Scientist: The target is a KTSC domain-containing protein from Solirubrobacter.

Target sequence: MTTSTTSTRELAHRRNDGLDIRLLWDAETDRVRVALHDAKTGEGFEVEVGPGERALDVFHHPFAYAAFRDAARKRSREYAGAA

Starting antibody Fv, each chain numbered sequentially: VH: EVQLQESGPSLVKPSQTLSLTCSVTGDSITSDAWSWIRKFPGNKLEYMGYIFSGGGTLYHPSLKSRISITRDTSKNQYYLQLNSVTTEDTATYYCARFDLDYWGQGTSVTVSS VL: DIVLTQSPATLSVTPGDSVSLSCRASQSGVSVLHWYQQKSHESPRLLIKYTSTLHSGIPSRFSGSGSGTDFTLSINSVETEDFGMYFCQQESISSITFGGGTKLEIK

Co-folded model of the target and the binder:
């Protein structure tokens, strides 16, 4: 028995060494994200594909884009905090 | 066809700043992400960092305090700046598209007093 | 960081031989594994992406396989233009790293 949301579609899927990486499209919001799950540690993350970014680039480089997002969010919080 | 070409000095003195230019043709640097890689004597390759299509950067942690990657979109060029070099920075430096499917021909840089 | 160990360090063969080059990761977490060739006085050239996908323009005598932490580049019937260095490269949560390389040389 499987359950799924009606708005989310899996566009691509790859796996190696317990890492499970999916490219997901939310049809209702038209948002695309990459979801990574590490079956060996139980950890994971998601990265949205942003404006001007290519979905396959994020799908093939999820760690790089996740790291870039964290750095960008840190800069934004530091700027807002100074106000 | 995407082509990349490195340029800059072949000799830099210790403690100085290494500055290199990558000139890109056949693609706009704002439509892709771009990398700097170096090869040390003994054939060891190191991924130094990259600049994303939107202009943001991410650097190898061991270089974070010394490295800067920038670009000039009007010239379709991006740049490497590596501060406070030592002889351990002697290497062949390559620019490459982020997916590493297109590489420049490489430029040999020696750090020596 | 994930260390990629390539073996053998040097492989001496006669044109026409078939060979396999090994790349082994020091720990789990490899998400992608790519293979590059570098001939003398040339820049690296992408051969195989995502373990087994042949890059455009690369001869079909090259193939890649593997999973987990163990990966193989195979060359069926080595040609004289194939001599040079071969590197593997991975991307993981901790880093992007290259293997130390295998030199393919004429016997």
């Amino acid at each position: 028995m499987t359950t799924s949301t009606t708005s989310t579609r899996e566009l691509a899927h790859r796996r190696n060494d317990g890492l499970d990486i999916r490219l997901l499209w939310d049809a209702e919001t038209d948002r695309v994200r990459v979801a990574l799950h590490d079956a060996k540690t139980g950890e994971g993350f998601e990265v949205e594909v942003g404006p001007g970014e290519r979905a396959l680039d994020v799908f093939h480089h999820p760690f790089a884009y996740a790291a870039f997002r964290d750095a960008a969010r840190k800069r934004s919080r530091e700027y807002a905090g100074a106000a | 066809e995407v082509q990349l070409q490195e340029s800059g000095p072949s000799l830099v003195k210790p403690s100085q700043t290494l500055s290199l230019t990558c000139s890109v043709t056949g693609d706009s640097i704002t439509s892709d992400a771009w990398s700097w890689i170096r090869k040390f004597p003994g054939n060891k390759l190191e991924y130094m960092g990259y600049i994303f299509s939107g202009g943001g950067t991410l650097y190898h942690p061991s270089l974070k305090s010394r490295i800067s990657i920038t670009r000039d979109t009007s010239k379709n060029q991006y740049y490497l700046q590596l501060n406070s070099v030592t002889t351990e920075d002697t290497a062949t430096y390559y620019c490459a598209r982020f997916d590493l499917d297109y590489w420049g021909q490489g430029t040999s840089v020696t750090v020596s007093s | 960081d994930i260390v990629l160990t390539q073996s053998p360090a040097t492989l001496s063969v006669t044109p026409g031989d078939s060979v396999s080059l090994s790349c082994r990761a020091s720990q789990s977490g490899v998400s992608v594994l790519h293979w590059y060739q570098q001939k003398s006085h040339e820049s690296p050239r992408l051969l195989i992406k995502y373990t087994s996908t042949l890059h455009s323009g690369i001869p079909s005598r090259f193939s890649g396989s593997g999973s987990g932490t163990d990966f193989t580049l195979s060359i069926n019937s080595v040609e004289t233009e194939d001599f040079g260095m071969y590197f593997c490269q991975q991307e993981s949560i901790s880093s992007i790293t290259f293997g130390g390389g295998t030199k393919l040389e004429i016997k």

Colleague: All the structures and binding effects we discuss are computed, and none is measured.

Scientist: What does HC D99F + LC V32A do, in CDR-H3 and CDR-L1?

Colleague: It is computed to be unfavorable. The edits swap a charge for a ring and shorten a hydrophobic side chain, but neither the starting design nor the mutant has a reliable pose, so contacts offer no explanation.

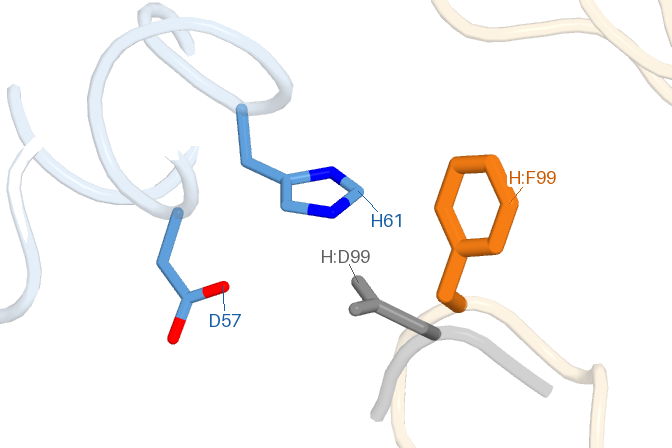
HC D99F near target Asp57 and His61, with the old side chain gray, the new one orange and target residues blue. In every panel, a dashed line is a polar contact in that particular model; only those that persist from model to model count as bonds in the text.

Scientist: And HC A33P, in CDR-H1?

Colleague: By the model, it is about as likely to bind as the start, which remains the baseline. Proline restricts the backbone, but the antibody's placement stays uncertain.

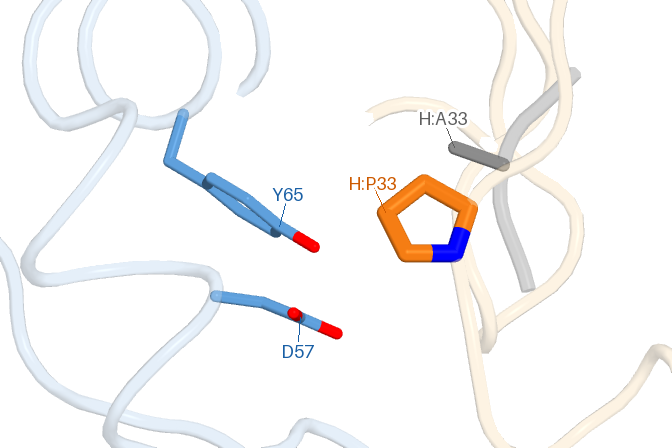
HC A33P with target Asp57 and Tyr65.

Scientist: What about HC S53T + LC V32F, in CDR-H2 and CDR-L1?

Colleague: That pair is computed to be favorable and becomes the baseline. A credible pose emerges, with LC Phe32 against the target's Leu19, Ile21, Pro62 and Phe63, while HC Thr53 grazes target Gly52, Asp57 and Tyr65. A large ring plausibly suits that hydrophobic patch better than valine, though this mutant cannot divide the credit.

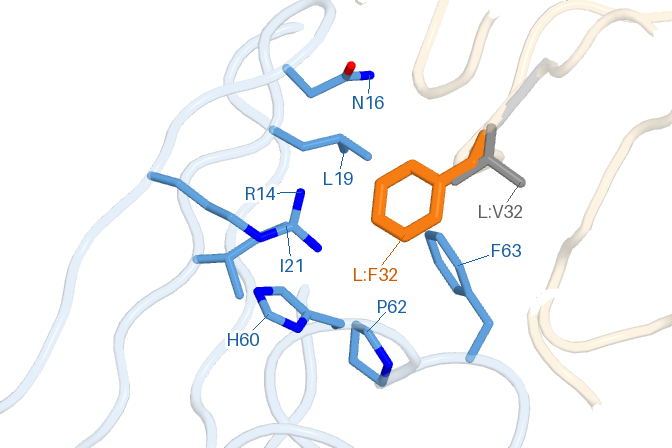
LC V32F among target Leu19, Ile21, Pro62 and Phe63, with the old binder laid onto the new pose.

Scientist: How does LC Y50W + LC S92D fare, in CDR-L2 and CDR-L3?

Colleague: It is less likely to bind, by the model. In the baseline, LC Tyr50 rests on target Asn16 and hydrogen-bonds to the backbone of target His60, while LC Ser92 brushes target Phe63. The mutant has no dependable pose. Losing tyrosine's hydroxyl or putting a charge beside a hydrophobic ring could each be responsible.

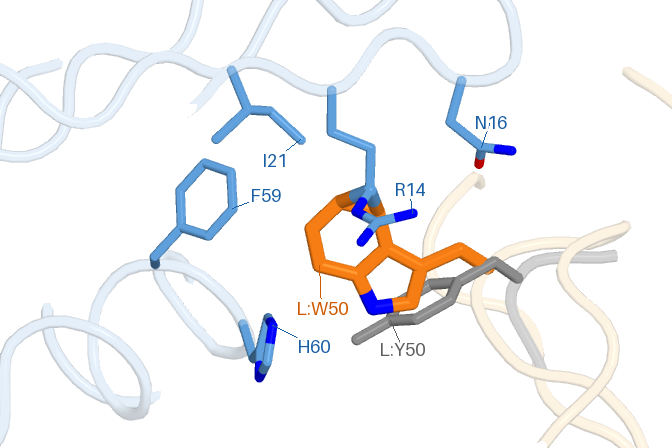
LC Y50W with target Arg14, Asn16 and His60.

Scientist: Suppose CDR-L1 takes LC V30H + LC F32T.

Colleague: That is computed to be roughly neutral, so the baseline stays. LC Val30 lies against target Leu19, Asp38 and Phe63, and LC Phe32 covers its patch, whereas neither polar replacement holds a lasting contact. The pose shifts, bringing LC Phe71 onto target Asp17 and LC Glu91 onto target His61, which may compensate.

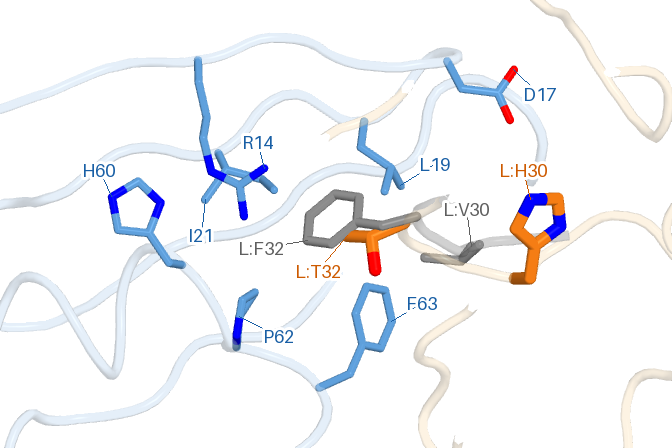
LC V30H + LC F32T with target Asp17, Leu19, Ile21 and Phe63.

Scientist: What happens with HC D32S + LC Y50R, in CDR-H1 and CDR-L2?

Colleague: The combination is computed to be unfavorable, and the pose becomes uncertain. HC Asp32 forms a salt bridge with target Arg54, although it also sits near the like-charged target Asp57. Serine removes both effects, while arginine replaces the LC Tyr50 ring that meets target Asn16. Either edit could carry the cost.

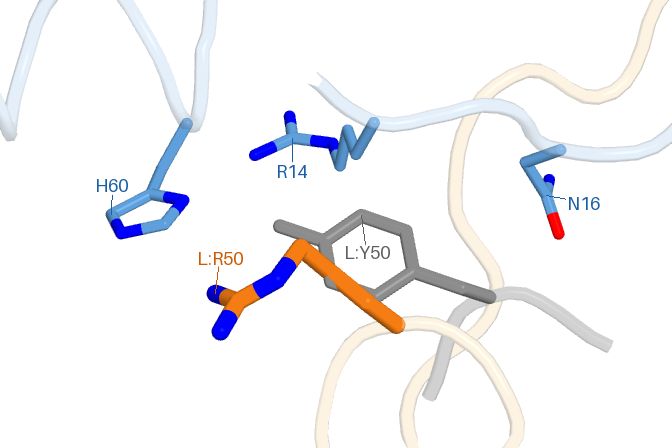
LC Y50R with target Arg14, Asn16 and His60.

Scientist: And LC V30I + LC E91L, in CDR-L1 and CDR-L3?

Colleague: By the model, this mutant is much less likely to bind. LC Val30 and LC Glu91 both touch target Phe63 in the baseline, so more hydrophobic side chains might seem suitable. Yet no reliable pose remains, and the old contacts don't tell us why.

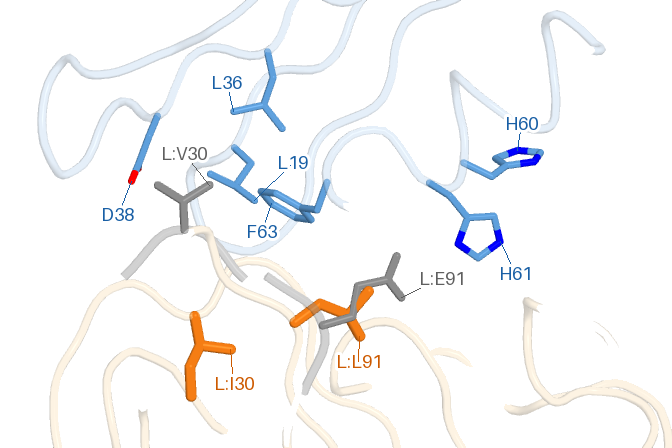
LC V30I + LC E91L laid onto the baseline pose, with target Leu19, His61 and Phe63.

Scientist: How about HC Y50T + LC S31L, in CDR-H2 and CDR-L1?

Colleague: It is computed to be unfavorable. HC Tyr50 leans on Ala64 in the target's helix, and LC Ser31 skims target Asn16, Leu19 and Phe63. The mutant cannot be placed with confidence. Threonine may be too short, or leucine may crowd its neighbors.

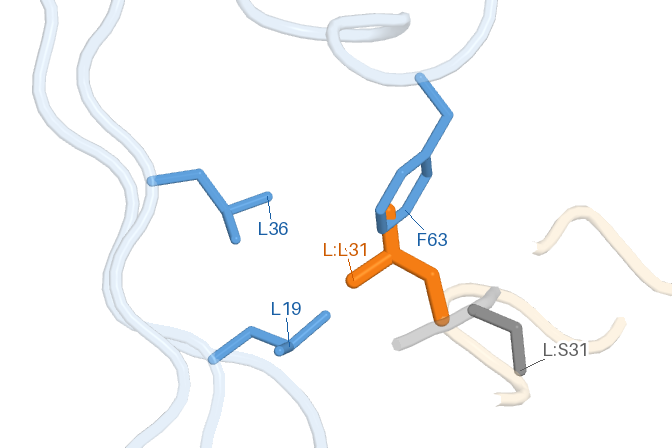
LC S31L laid onto the baseline pose, with target Leu19, Leu36 and Phe63.

Scientist: What does HC F52N do, in CDR-H2?

Colleague: It makes the antibody far less likely to bind, by the model. HC Phe52 covers Ala64, Tyr65 and Phe68 on the target's helix, and with asparagine there is no settled pose. A small polar amide is probably a poor partner for that largely nonpolar surface.

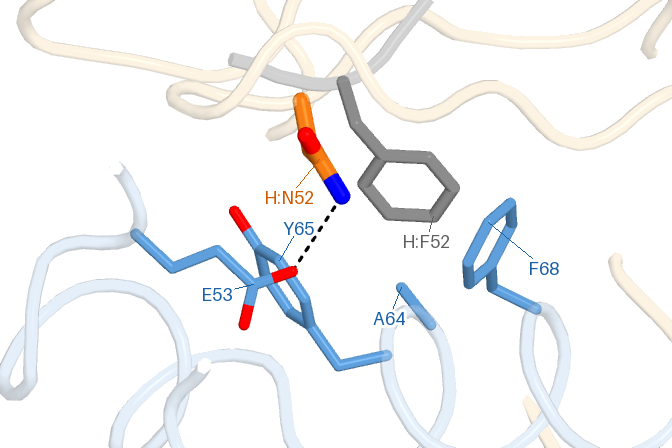
HC F52N with target Ala64, Tyr65 and Phe68.

Scientist: And LC V30I by itself?

Colleague: It is computed to be favorable, and the baseline now includes it. Isoleucine keeps valine's contacts with target Leu19 and Phe63, and meets target Glu43 in place of Asp38. Its extra carbon may fill the space better. This also points to LC E91L as the trouble in the earlier pair, at least in that combination.

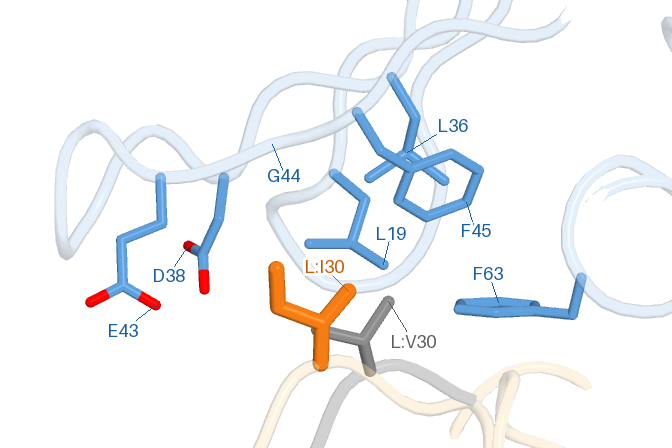
LC V30I with target Leu19, Asp38, Glu43 and Phe63.

Scientist: What about HC T57S, in CDR-H2?

Colleague: By the model, it is less likely to bind. Threonine and serine both just graze target Phe68, so the contacts don't explain the difference. The branched side chain might help shape the loop.

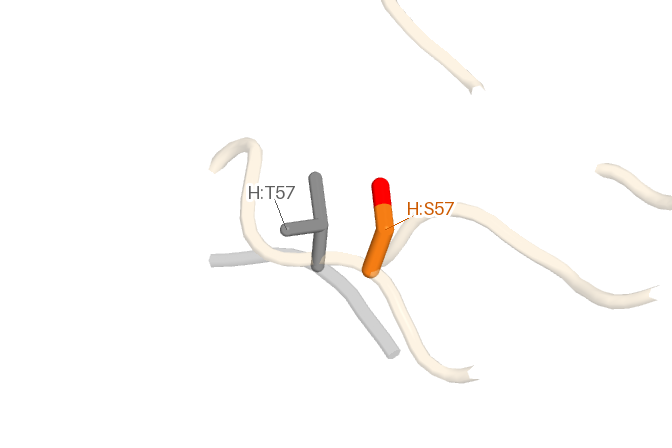
HC T57S, with no target residue close enough to be drawn.

Scientist: How does LC S92W fare?

Colleague: That edit is computed to be strongly unfavorable. Serine only brushes target Phe63, and tryptophan leaves no trustworthy pose. Since the mutant carrying aspartate here also falls behind, the position may favor something small and neutral.

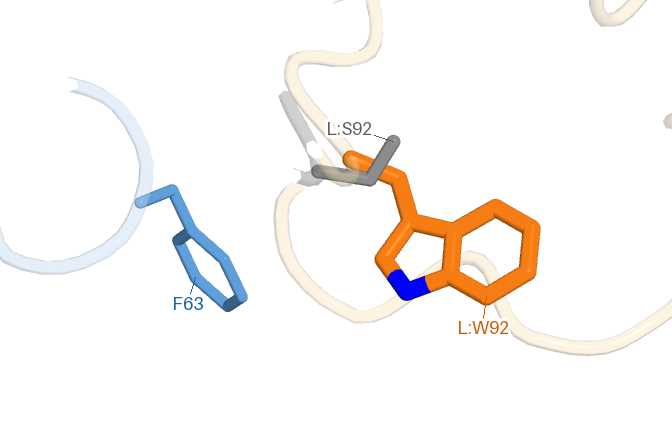
LC S92W laid onto the baseline pose, beside target Phe63.

Scientist: And LC Y50S?

Colleague: It is much less likely to bind, by the model. Tyrosine's packing on target Asn16 gives way to a serine hydrogen bond with target Asp17, and the pose shifts. HC Ala33, Tyr50 and Phe52 gain contacts with target His61, Phe68 and Asp57, respectively. However, HC Phe52 leaves target Phe68, HC Leu58 leaves target Ala67, and LC Ile30 leaves target Leu19. Tyrosine seems to help position both chains.

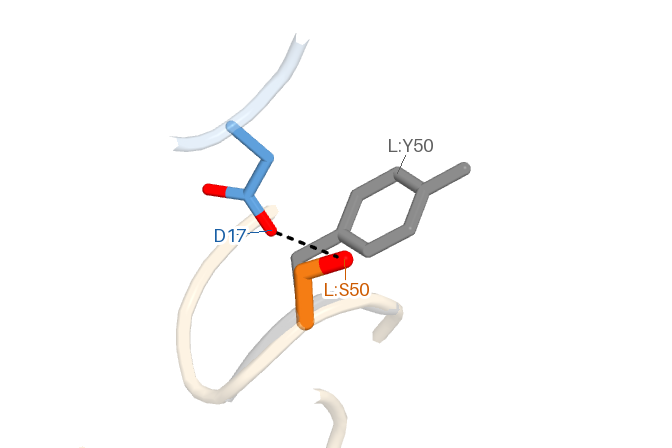
LC Y50S beside target Asp17, with the old binder laid onto the new pose.

Scientist: What comes of LC F32V + LC T51L, in CDR-L1 and CDR-L2?

Colleague: The pair is computed to be very unfavorable, with no convincing pose. In the baseline, LC Phe32 spans target Asn16, Asp17, Leu19, Ile21 and Phe63, and LC Thr51 hydrogen-bonds to target Asp17. Valine has less reach and leucine cannot form that bond, so both may contribute.

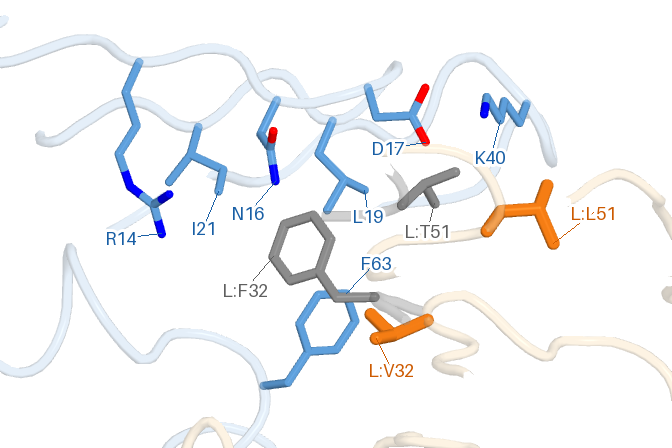
LC F32V + LC T51L with target Asn16, Asp17, Leu19, Ile21 and Phe63.

Scientist: And LC F32V alone?

Colleague: By the model, it too is far less likely to bind. Valine makes only glancing contact with target Arg14 and His60. LC Ile30 loses target Leu19, Glu43 and Phe63, and HC Asp99 approaches the like-charged target Asp57. A new backbone hydrogen bond from LC Ile30 to target Asn16, and LC Ser31 packing on target Phe63, apparently cannot compensate. The ring seems to anchor CDR-L1 in this pose, though the earlier threonine mutant manages in a shifted one.

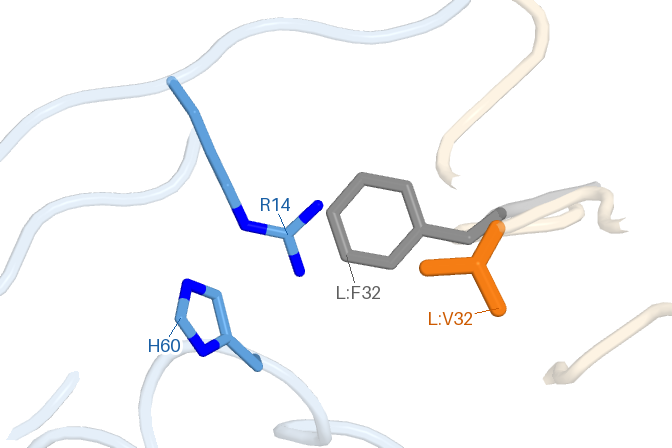
LC F32V near target Arg14 and His60, with the old binder laid onto the new pose.

Scientist: What does HC A33P + HC F52L give?

Colleague: It is computed to be strongly favorable and becomes the baseline. HC Ala33 has no consistent contact, whereas proline packs against target His61. HC Leu52 keeps target Tyr65 and Phe68 but lets go of Ala64, whose backbone now hydrogen-bonds with HC Tyr50. Unlike asparagine, leucine stays hydrophobic, and its smaller size may let the helix settle closer. Proline alone is neutral in the starting design, but that is a different background, so neither edit gets sole credit.

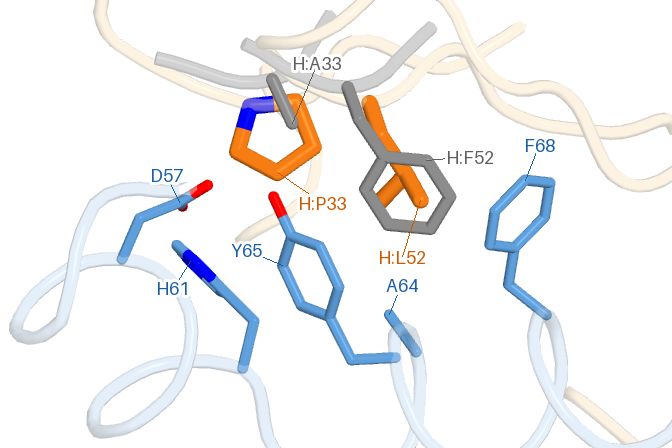
HC A33P + HC F52L with target His61, Ala64, Tyr65 and Phe68.

Scientist: How about HC G56D + LC I30L, in CDR-H2 and CDR-L1?

Colleague: By the model, it is about as likely to bind, and the baseline stands. HC Asp56 packs on target Phe68, which glycine only grazes, but brings its negative charge near target Glu53. LC Leu30 retains target Glu43, Gly44 and Phe63, trading Leu19 for Leu36 and Phe45. Gains and losses may cancel.

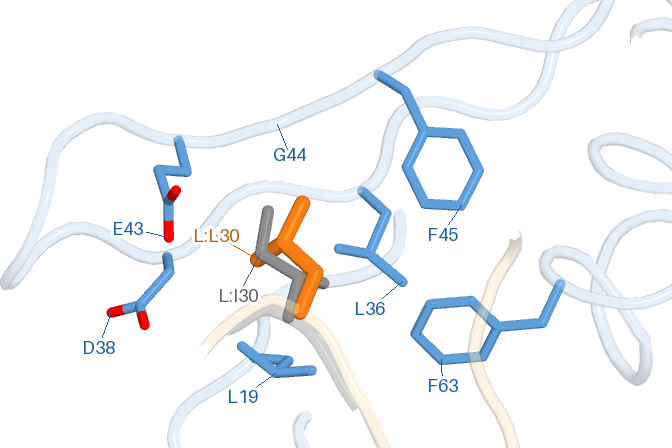
LC I30L with target Leu19, Leu36, Glu43, Phe45 and Phe63.

Scientist: Which design comes out best overall?

Colleague: The one carrying HC A33P + HC F52L + HC S53T + LC V30I + LC V32F. By the model, it is far more likely to bind than the start, and its interface is confidently predicted.

Its sequences are: VH: EVQLQESGPSLVKPSQTLSLTCSVTGDSITSDPWSWIRKFPGNKLEYMGYILTGGGTLYHPSLKSRISITRDTSKNQYYLQLNSVTTEDTATYYCARFDLDYWGQGTSVTVSS VL: DIVLTQSPATLSVTPGDSVSLSCRASQSGISFLHWYQQKSHESPRLLIKYTSTLHSGIPSRFSGSGSGTDFTLSINSVETEDFGMYFCQQESISSITFGGGTKLEIK

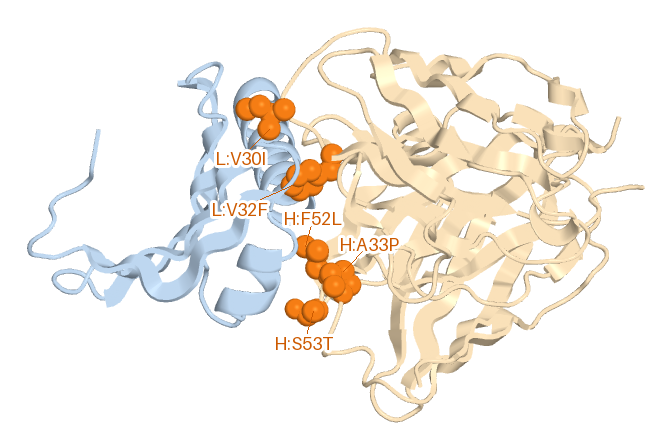
The whole final complex, with the target pale blue, the binder pale orange and side chains that differ from the start as orange spheres.

Scientist: So what does this target want from a binder?

Colleague: The predictions favor hydrophobic cover around target Phe63 and Leu19, supplied by an aromatic ring at LC Phe32 and an aliphatic side chain at LC Ile30. LC Glu91 and Ile93 also pack on target Phe63. Along that helix, they favor HC Leu52 against target Tyr65 and Phe68, together with HC Pro33 against neighboring target His61. HC Tyr50 and Phe98 meet target Ala64, and HC Leu58 meets target Ala67.

Predicted hydrogen bonds complete the interface. LC Tyr50 pairs with target Arg14, LC Thr51 with target Asp17, HC Thr53 with target Asp57 and Tyr65, and HC Asp99 with target His61. Backbone bonds link HC Thr30 to target Arg54 and HC Tyr50 to target Ala64.

The predictions argue against shrinking LC Phe32 to valine or LC Tyr50 to serine, putting polar asparagine at HC position 52, adding tryptophan's bulk at LC position 92, and trimming HC Thr57 to serine. Leucine in place of LC Glu91 also looks best avoided, though that evidence comes from a paired edit.